Student: The target is the bacterial protein SseB: MADILPVQEVMIEQGSALLLSVPENKPDAVLDALTGVFKQHKPVRRAFWVMAAEKNNTVPDEPVLLIVLELNEEQEVDTVIRQAAEAAMEHLADGEHIDFCLLNPDENDGLTHFLTQHTQAFYQRRLGGWLRNAIPVTEA

The starting nanobody, numbered sequentially like the target, is: EVQLVESGGGLVQAGESLRLSCAASGSRYFMRESGWYRQPPGKQREGVAAILYYDDEDYAESVKGRFAISKANAKNTVYLQMNSLRPEDTAVYYCKVRLFGRDYWGQGTQVTVSS

Here is the predicted structure of the unmutated complex.
Amino acid sequence: MADILPVQEVMIEQGSALLLSVPENKPDAVLDALTGVFKQHKPVRRAFWVMAAEKNNTVPDEPVLLIVLELNEEQEVDTVIRQAAEAAMEHLADGEHIDFCLLNPDENDGLTHFLTQHTQAFYQRRLGGWLRNAIPVTEA
Amino acid sequence: EVQLVESGGGLVQAGESLRLSCAASGSRYFMRESGWYRQPPGKQREGVAAILYYDDEDYAESVKGRFAISKANAKNTVYLQMNSLRPEDTAVYYCKVRLFGRDYWGQGTQVTVSS
């Protein structure tokens, strides 16, 4: 059950639109597999997930799992995408698809704005151990 | 708008090699699938080779062992290395790419193999 779900429409470059949603039931198996890949690639800083479909296509598309990467070294993209797609395939049913893009650093980009305002990265590379040591873990 | 730029065609002698390139621009998404098709003179367009995200490759029987498909995700570019070319490989070669659920076709590049 989604608290505040619903499908959101955002504008992206050149007036195109995406329909975005983040369902309550996360695709944990896929996200965990992707996290395992991204940990091995320093240039990957953050990764976000969203269900997305283009608006105004001739044929309405089914929503697709879109993975949006903040990646700061262009030469690593090929290896990261290949390994990520390979890892994710083990957890996709027949007919399910996964797509990838890079996070547009422009905060006015509709997808970037949605992800940073209404979602959390499912993967974020840590700066180092010293920040973690300064934040105590409390048993609840 | 998505644009495909094909290059690398031309006239060669039998037994020689060519490398075709197809670069997609204007898309924020990486290719899900991509491949090459060809249309020989007077015949229907036929599939040649295809590649997926994770480099799973498929080839027409007539080109197995001679052609190799590859891609560079960072450049949104797919390649076809064509070795041991034969006169029957003469065709217009088209790339096809799938970007976020939509298929795009190149304008085609001529490959002519003479005896």
């Amino acid at each position: 059950m989604a608290d505040i779900l619903p499908v959101q429409e955002v504008m992206i470059e050149q007036g195109s639109a995406l329909l975005l949603s983040v369902p309550e039931n996360k695709p944990d198996a896929v996200l965990d597999a992707l996290t395992g890949v991204f940990k091995q690639h320093k240039p990957v800083r953050r990764a976000f997930w969203v269900m997305a479909a283009e608006k105004n296509n001739t044929v309405p598309d089914e929503p697709v799992l879109l993975i949006v990467l903040e990646l700061n070294e262009e030469q690593e993209v090929d290896t990261v995408i290949r390994q990520a797609a390979e890892a994710a395939m083990e957890h996709l049913a027949d007919g399910e698809h996964i797509d990838f893009c890079l996070l547009n650093p422009d905060e006015n980009d509709g997808l970037t704005h949605f992800l940073t305002q209404h979602t959390q990265a499912f993967y974020q590379r840590r700066l180092g151990g010293w920040l973690r040591n300064a934040i105590p873990v409390t048993e609840a | 708008e998505v644009q495909l730029v094909e290059s690398g065609g031309g006239l060669v002698q039998a037994g020689e090699s060519l490398r075709l390139s197809c670069a997609a621009s204007g898309s924020r998404y990486f290719m899900r699938e991509s491949g090459w098709y060809r249309q020989p003179p007077g015949k229907q367009r036929e599939g040649v080779a295809a590649i997926l995200y994770y480099d799973d490759e498929d080839y027409a029987e007539s080109v197995k062992g001679r052609f190799a498909i590859s891609k560079a995700n960072a450049k949104n570019t797919v390649y076809l290395q064509m070795n041991s070319l034969r006169p029957e490989d003469t065709a217009v070669y088209y790339c096809k790419v799938r970007l976020f659920g939509r298929d795009y076709w190149g304008q085609g590049t001529q490959v002519t193999v003479s005896s």

Tutor: All structures and binding outcomes here are computed predictions, with no experiments behind them.

Student: Is F30M+R32F expected to increase the binder's affinity?

Tutor: No; a large decrease is expected. Binder Phe30 lies against target Val77, Ile81 and Phe100 through Leu102, with a backbone hydrogen bond to that Phe100. Met30 loses the bond and much of the packing. Binder Phe32 also gives up Arg32's salt bridge to target Asp99. Either loss could matter.

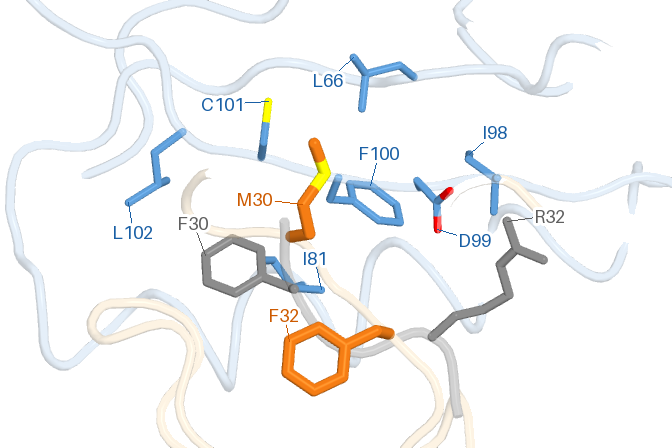
F30M+R32F near target Ile81, Asp99 and Phe100, with old side chains gray, new ones orange and target residues blue. In every panel, a dashed line is a polar contact in that particular model; the text follows the consensus of the predictions, so the two can differ.

Student: If we introduce R28V+F30L+R102K, should the binder improve?

Tutor: No, expect a steep decline. Binder Val28 cannot form Arg28's salt bridges to target Glu13 and Asp109, but this mutant cannot be placed reliably on the target, so contacts offer no explanation.

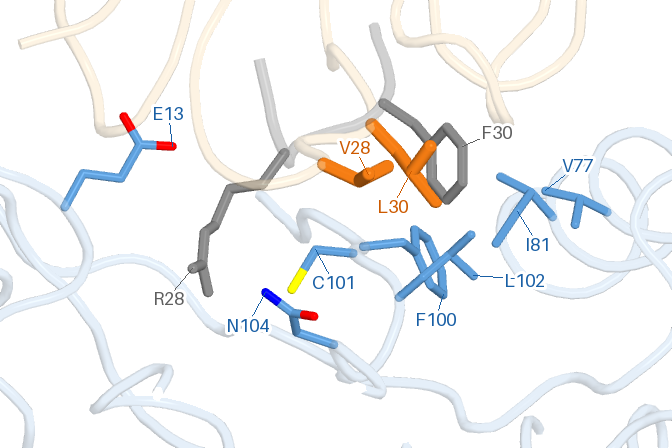
R28V+F30L near target Glu13, Ile81 and Phe100.

Student: Does Y29F+F100L weaken or strengthen binding?

Tutor: It strengthens predicted binding and becomes the running best. Binder Tyr29 touches target Leu66, whereas Phe29 also reaches Ile12, Leu18 and Cys101, a nonpolar patch that plausibly suits a ring without a hydroxyl. The smaller binder Leu100 keeps target Ala52, Ala53 and Asp99 but lets go of Glu54 and Val64. Neither substitution can be credited alone.

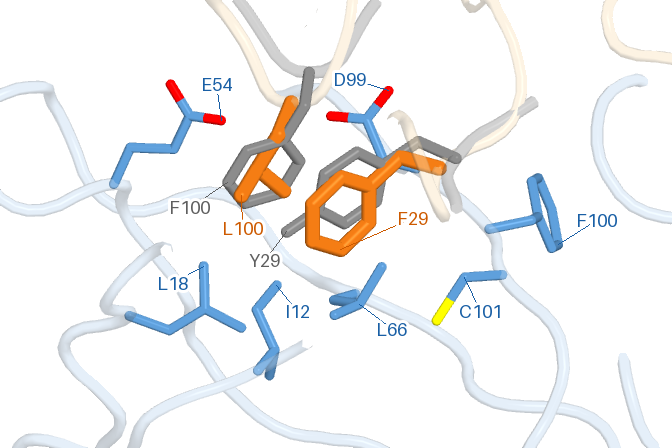
Y29F+F100L near target Ile12, Leu18, Leu66 and Asp99.

Student: True or false: Y53K+R102F+Y104S makes a weaker binder.

Tutor: True, it is predicted to be much weaker. Binder Phe102 still touches target Glu54 but cannot replace Arg102's salt bridges to Glu54 and Asp61, and Ser104 drops Tyr104's hydrogen bond to Glu54. That acidic patch probably misses its partners. Binder residue 53 also shifts from target Met89 to His97.

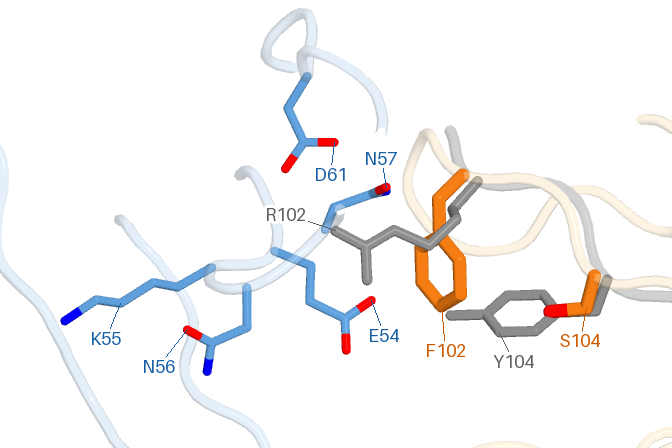
R102F+Y104S near target Glu54, Asn56 and Asp61.

Student: Is R28G+F30I+Y53N bad news for binding?

Tutor: Yes, the prediction is bad news. Binder Gly28 bonds to the backbone of target Leu102 but forfeits Arg28's salt bridge to Asp109. Binder Ile30 misses target Val77 and Cys101, while Asn53 still meets target Met89. Reduced packing may contribute, though no single cause stands out.

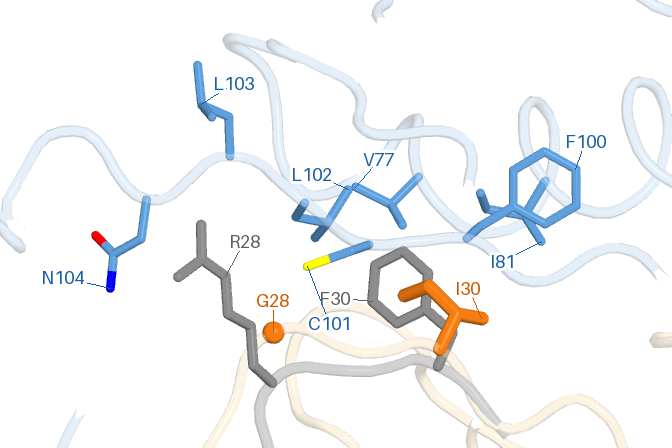
R28G+F30I near target Val77, Ile81 and Leu102.

Student: Should S27P+R28V+Y53V+Y54M go into affinity maturation?

Tutor: No; it is predicted to undermine binding severely. Binder Tyr54 rests on target Ile81, Ala85 and Phe100 and hydrogen-bonds to Ile98 and Asp99. Met54, lacking ring and hydroxyl, moves to target Glu86 and Met89. Binder Val53 disengages and Val28 loses arginine's salt bridge. Pro27's new contact with target Ile12 apparently cannot compensate.

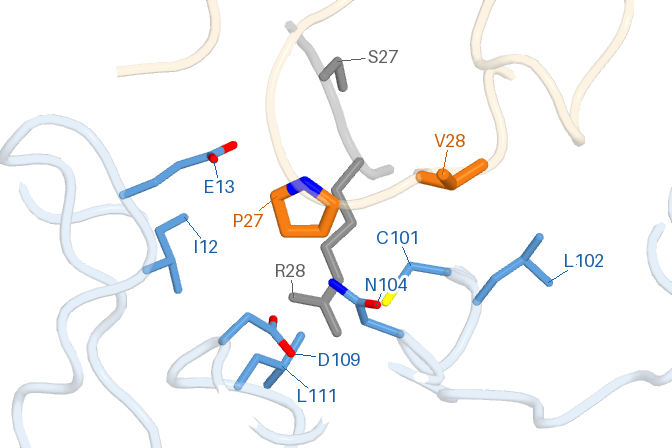
S27P+R28V near target Ile12, Leu102 and Asp109.

Student: Is R28I+F30I+R32S+G101R expected to raise affinity?

Tutor: Yes, an increase is expected, making this the running best. Binder Gly101 hardly reaches the target, but Arg101 hydrogen-bonds to the backbone of target Glu62 and Pro63 and lies against Val64 and His97. A long, positive side chain suits that acidic loop and may outweigh the salt bridges lost at binder positions 28 and 32. Binder Ile28 now meets target Ile12, and Ile30 keeps the backbone bond.

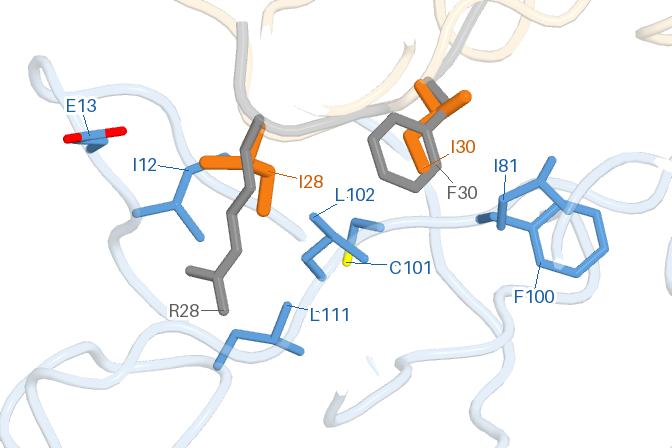
R28I+F30I near target Ile12, Ile81 and Phe100.

Student: Should we expect improvement from G26R+I28V+F29I+R101K?

Tutor: No, expect no meaningful change, so the running best stays. Binder Lys101 loses arginine's backbone bonds but keeps a positive charge beside target Asp61 and Glu62. Binder Ile29 releases target Ile12 and Leu18, Val28 shifts to target Cys101, and Arg26 only grazes the surface. A new salt bridge from binder Asp55 to target Arg82 may help offset the losses.

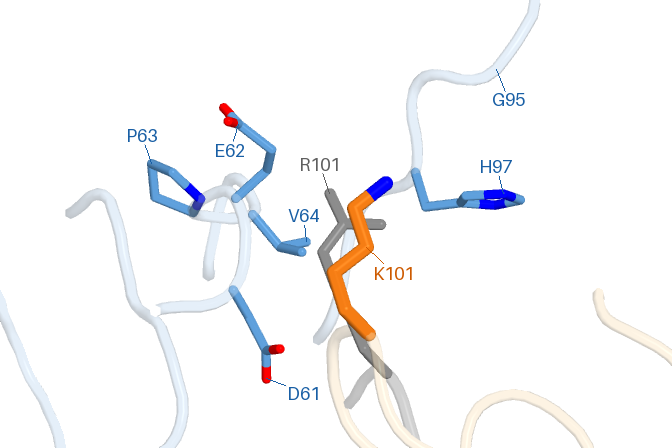
R101K near target Asp61, Glu62 and Val64.

Student: Does D55S+L99F strengthen or weaken binding?

Tutor: It weakens modelled binding. Binder Leu99 is scarcely engaged, whereas Phe99 reaches target Leu66 and Asp99. However, binder Phe29 loses target Leu18 and Leu66, suggesting that the two rings compete for one patch. Binder Ser55 also retains little of Asp55's contact with target Arg82.

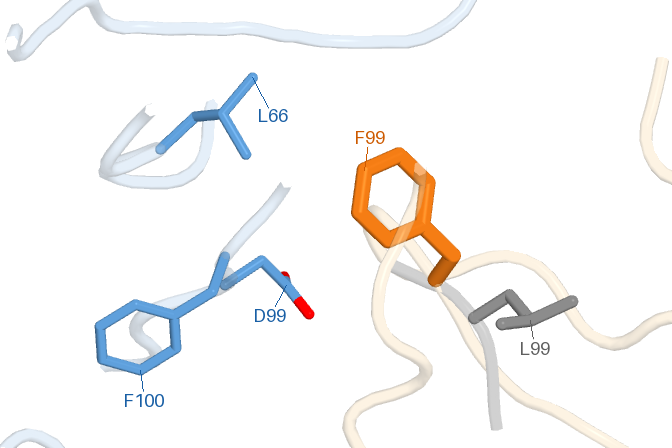
L99F near target Leu66, Asp99 and Phe100.

Student: True or false: F29W+I30V+S32P+R101N weakens the binder.

Tutor: True, predicted binding falls sharply. Binder Asn101 keeps only target Val64 among arginine's partners, the shorter Val30 loses target Cys101 and Leu102, and Trp29 trades target Ile12 for Cys101. Binder Pro32, like serine, just brushes target Asp99. Several losses probably add up.

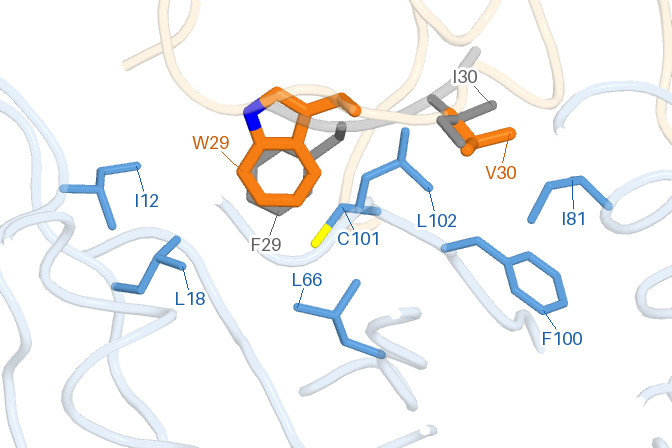
F29W+I30V near target Leu18, Leu66, Ile81 and Leu102.

Student: Would L52I+R101N be bad news for binding?

Tutor: Yes, binding is predicted to suffer. Binder position 52 has no stable contact with either side chain, so position 101 is the likelier cause. Asn101 still bonds to the backbone of target Glu62, but lacks arginine's charge and its reach to target Pro63 and His97.

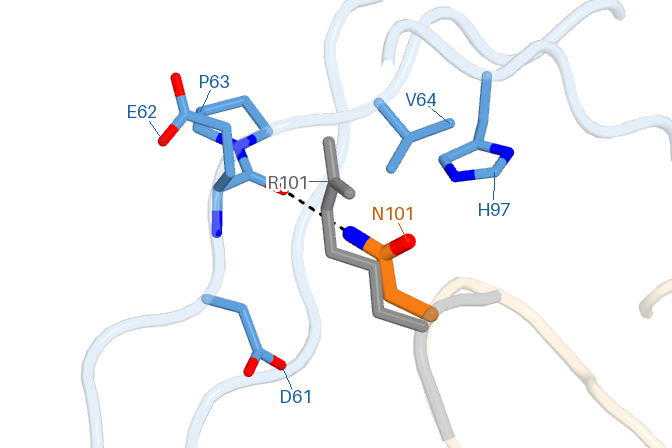
R101N near target Glu62, Pro63 and His97.

Student: Does I28T+L52I+D55V+R98T belong in affinity maturation?

Tutor: No; it lowers predicted binding. Binder Thr28 loses Ile28's packing against target Ile12, while Val55 keeps target Arg82 and adds Glu86. Binder positions 52 and 98 make little or no contact before or after, yet the unchanged Arg101 loses its bonds to target Glu62 and Pro63. An indirect shift of CDR3 may be responsible.

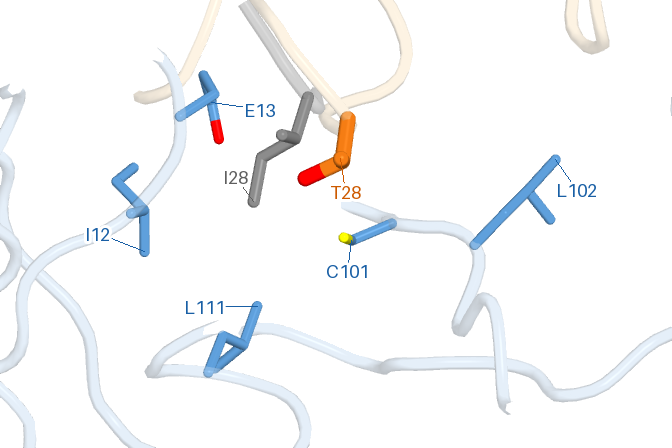
I28T near target Ile12, Glu13 and Cys101.

Student: Is higher affinity expected from F29Y+D55W+R101T+Y104H?

Tutor: No; a decrease is expected. Binder Tyr29 keeps Phe29's partners, Trp55 extends from target Arg82 to Ala85 and Glu86, and His104 loses only a glancing contact. The likeliest cost is binder Thr101, which bonds to target Glu54 but abandons the loop that arginine holds.

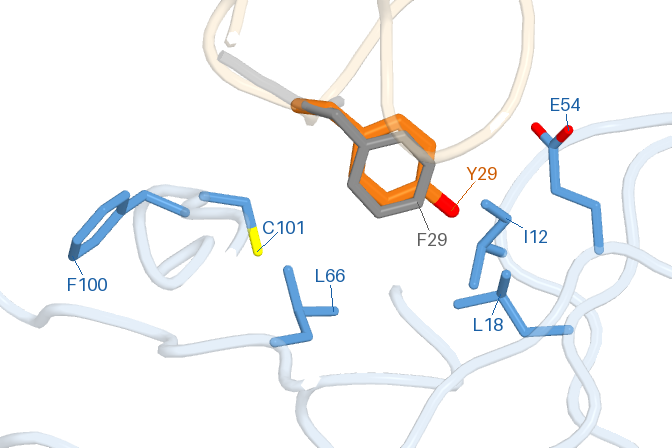
F29Y near target Ile12, Leu18 and Leu66.

Student: If we introduce Y53M+L100N, should the binder improve?

Tutor: No, expect a large decline. Binder Met53 moves from target Met89 to Ile81, Ala85 and Phe100, perhaps crowding binder Tyr54, which loses Ala85. The polar binder Asn100 keeps target Glu54 but loses leucine's packing against Asp99. Either substitution could be responsible.

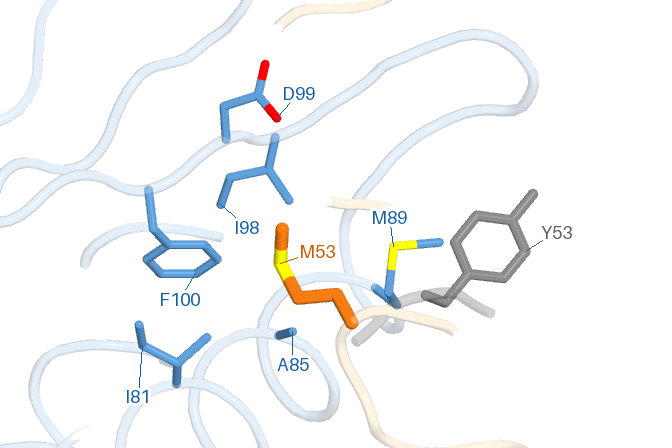
Y53M near target Ile81, Ala85 and Met89.

Student: Does I28G+D55V+L99R weaken or strengthen binding?

Tutor: It strengthens predicted binding and becomes the running best. Where binder Leu99 only skims target Glu54, Arg99 forms salt bridges to both Glu13 and Glu54. Binder Gly28 exchanges packing against target Ile12 for a backbone bond with Leu102, and Val55 stays against target Arg82. Charge pairing is a plausible reason, although the substitutions arrive together.

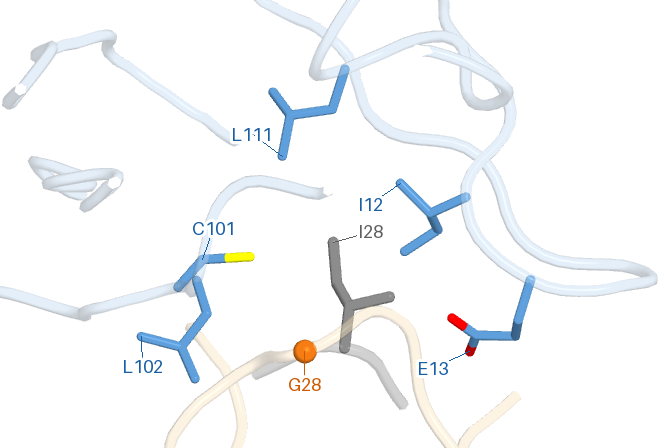
I28G near target Ile12, Cys101 and Leu102.

Student: Which design is best overall?

Tutor: That mutant, which carries R28G+Y29F+F30I+R32S+D55V+L99R+F100L+G101R relative to the start. It is predicted to bind far better, with a confidently modelled interface: EVQLVESGGGLVQAGESLRLSCAASGSGFIMSESGWYRQPPGKQREGVAAILYYVDEDYAESVKGRFAISKANAKNTVYLQMNSLRPEDTAVYYCKVRRLRRDYWGQGTQVTVSS

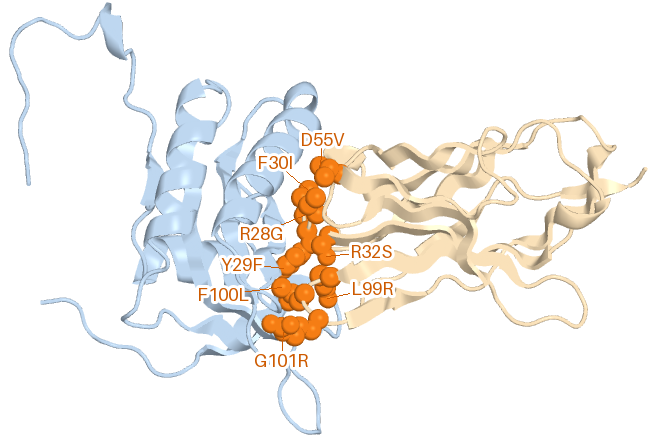
The final complex, with the target pale blue, the binder pale orange and substituted side chains as orange spheres.

Student: What does this target want from a binder?

Tutor: In CDR3, the predictions favor long, positive side chains at binder positions 99, 101 and 102, facing target Glu13, Glu54, Asp61 and Glu62. Arginine fits all three, and lysine seems tolerable at 101. Binder Leu100 adds packing and Tyr104 a hydrogen bond.

In CDR1, they favor nonpolar Phe29 against target Leu18 and Leu66, and Ile30 against target Ile81 and Phe100. Binder Gly28 and Ile30 also pair with the backbone of the target strand at Leu102 and Phe100. In CDR2, Tyr53 and Tyr54 supply rings and hydrogen bonds around the target's Ala85 helix, while framework Asn73 holds target Asp78.

The predictions argue against short neutral residues at binder position 101, an aromatic at 99, asparagine at 100, replacing those CDR2 tyrosines, or removing Arg102 and Tyr104 together. Each preference is inferred from combined substitutions, and context matters: Gly28, Ile30 and Val55 appear in both improved and poorer mutants.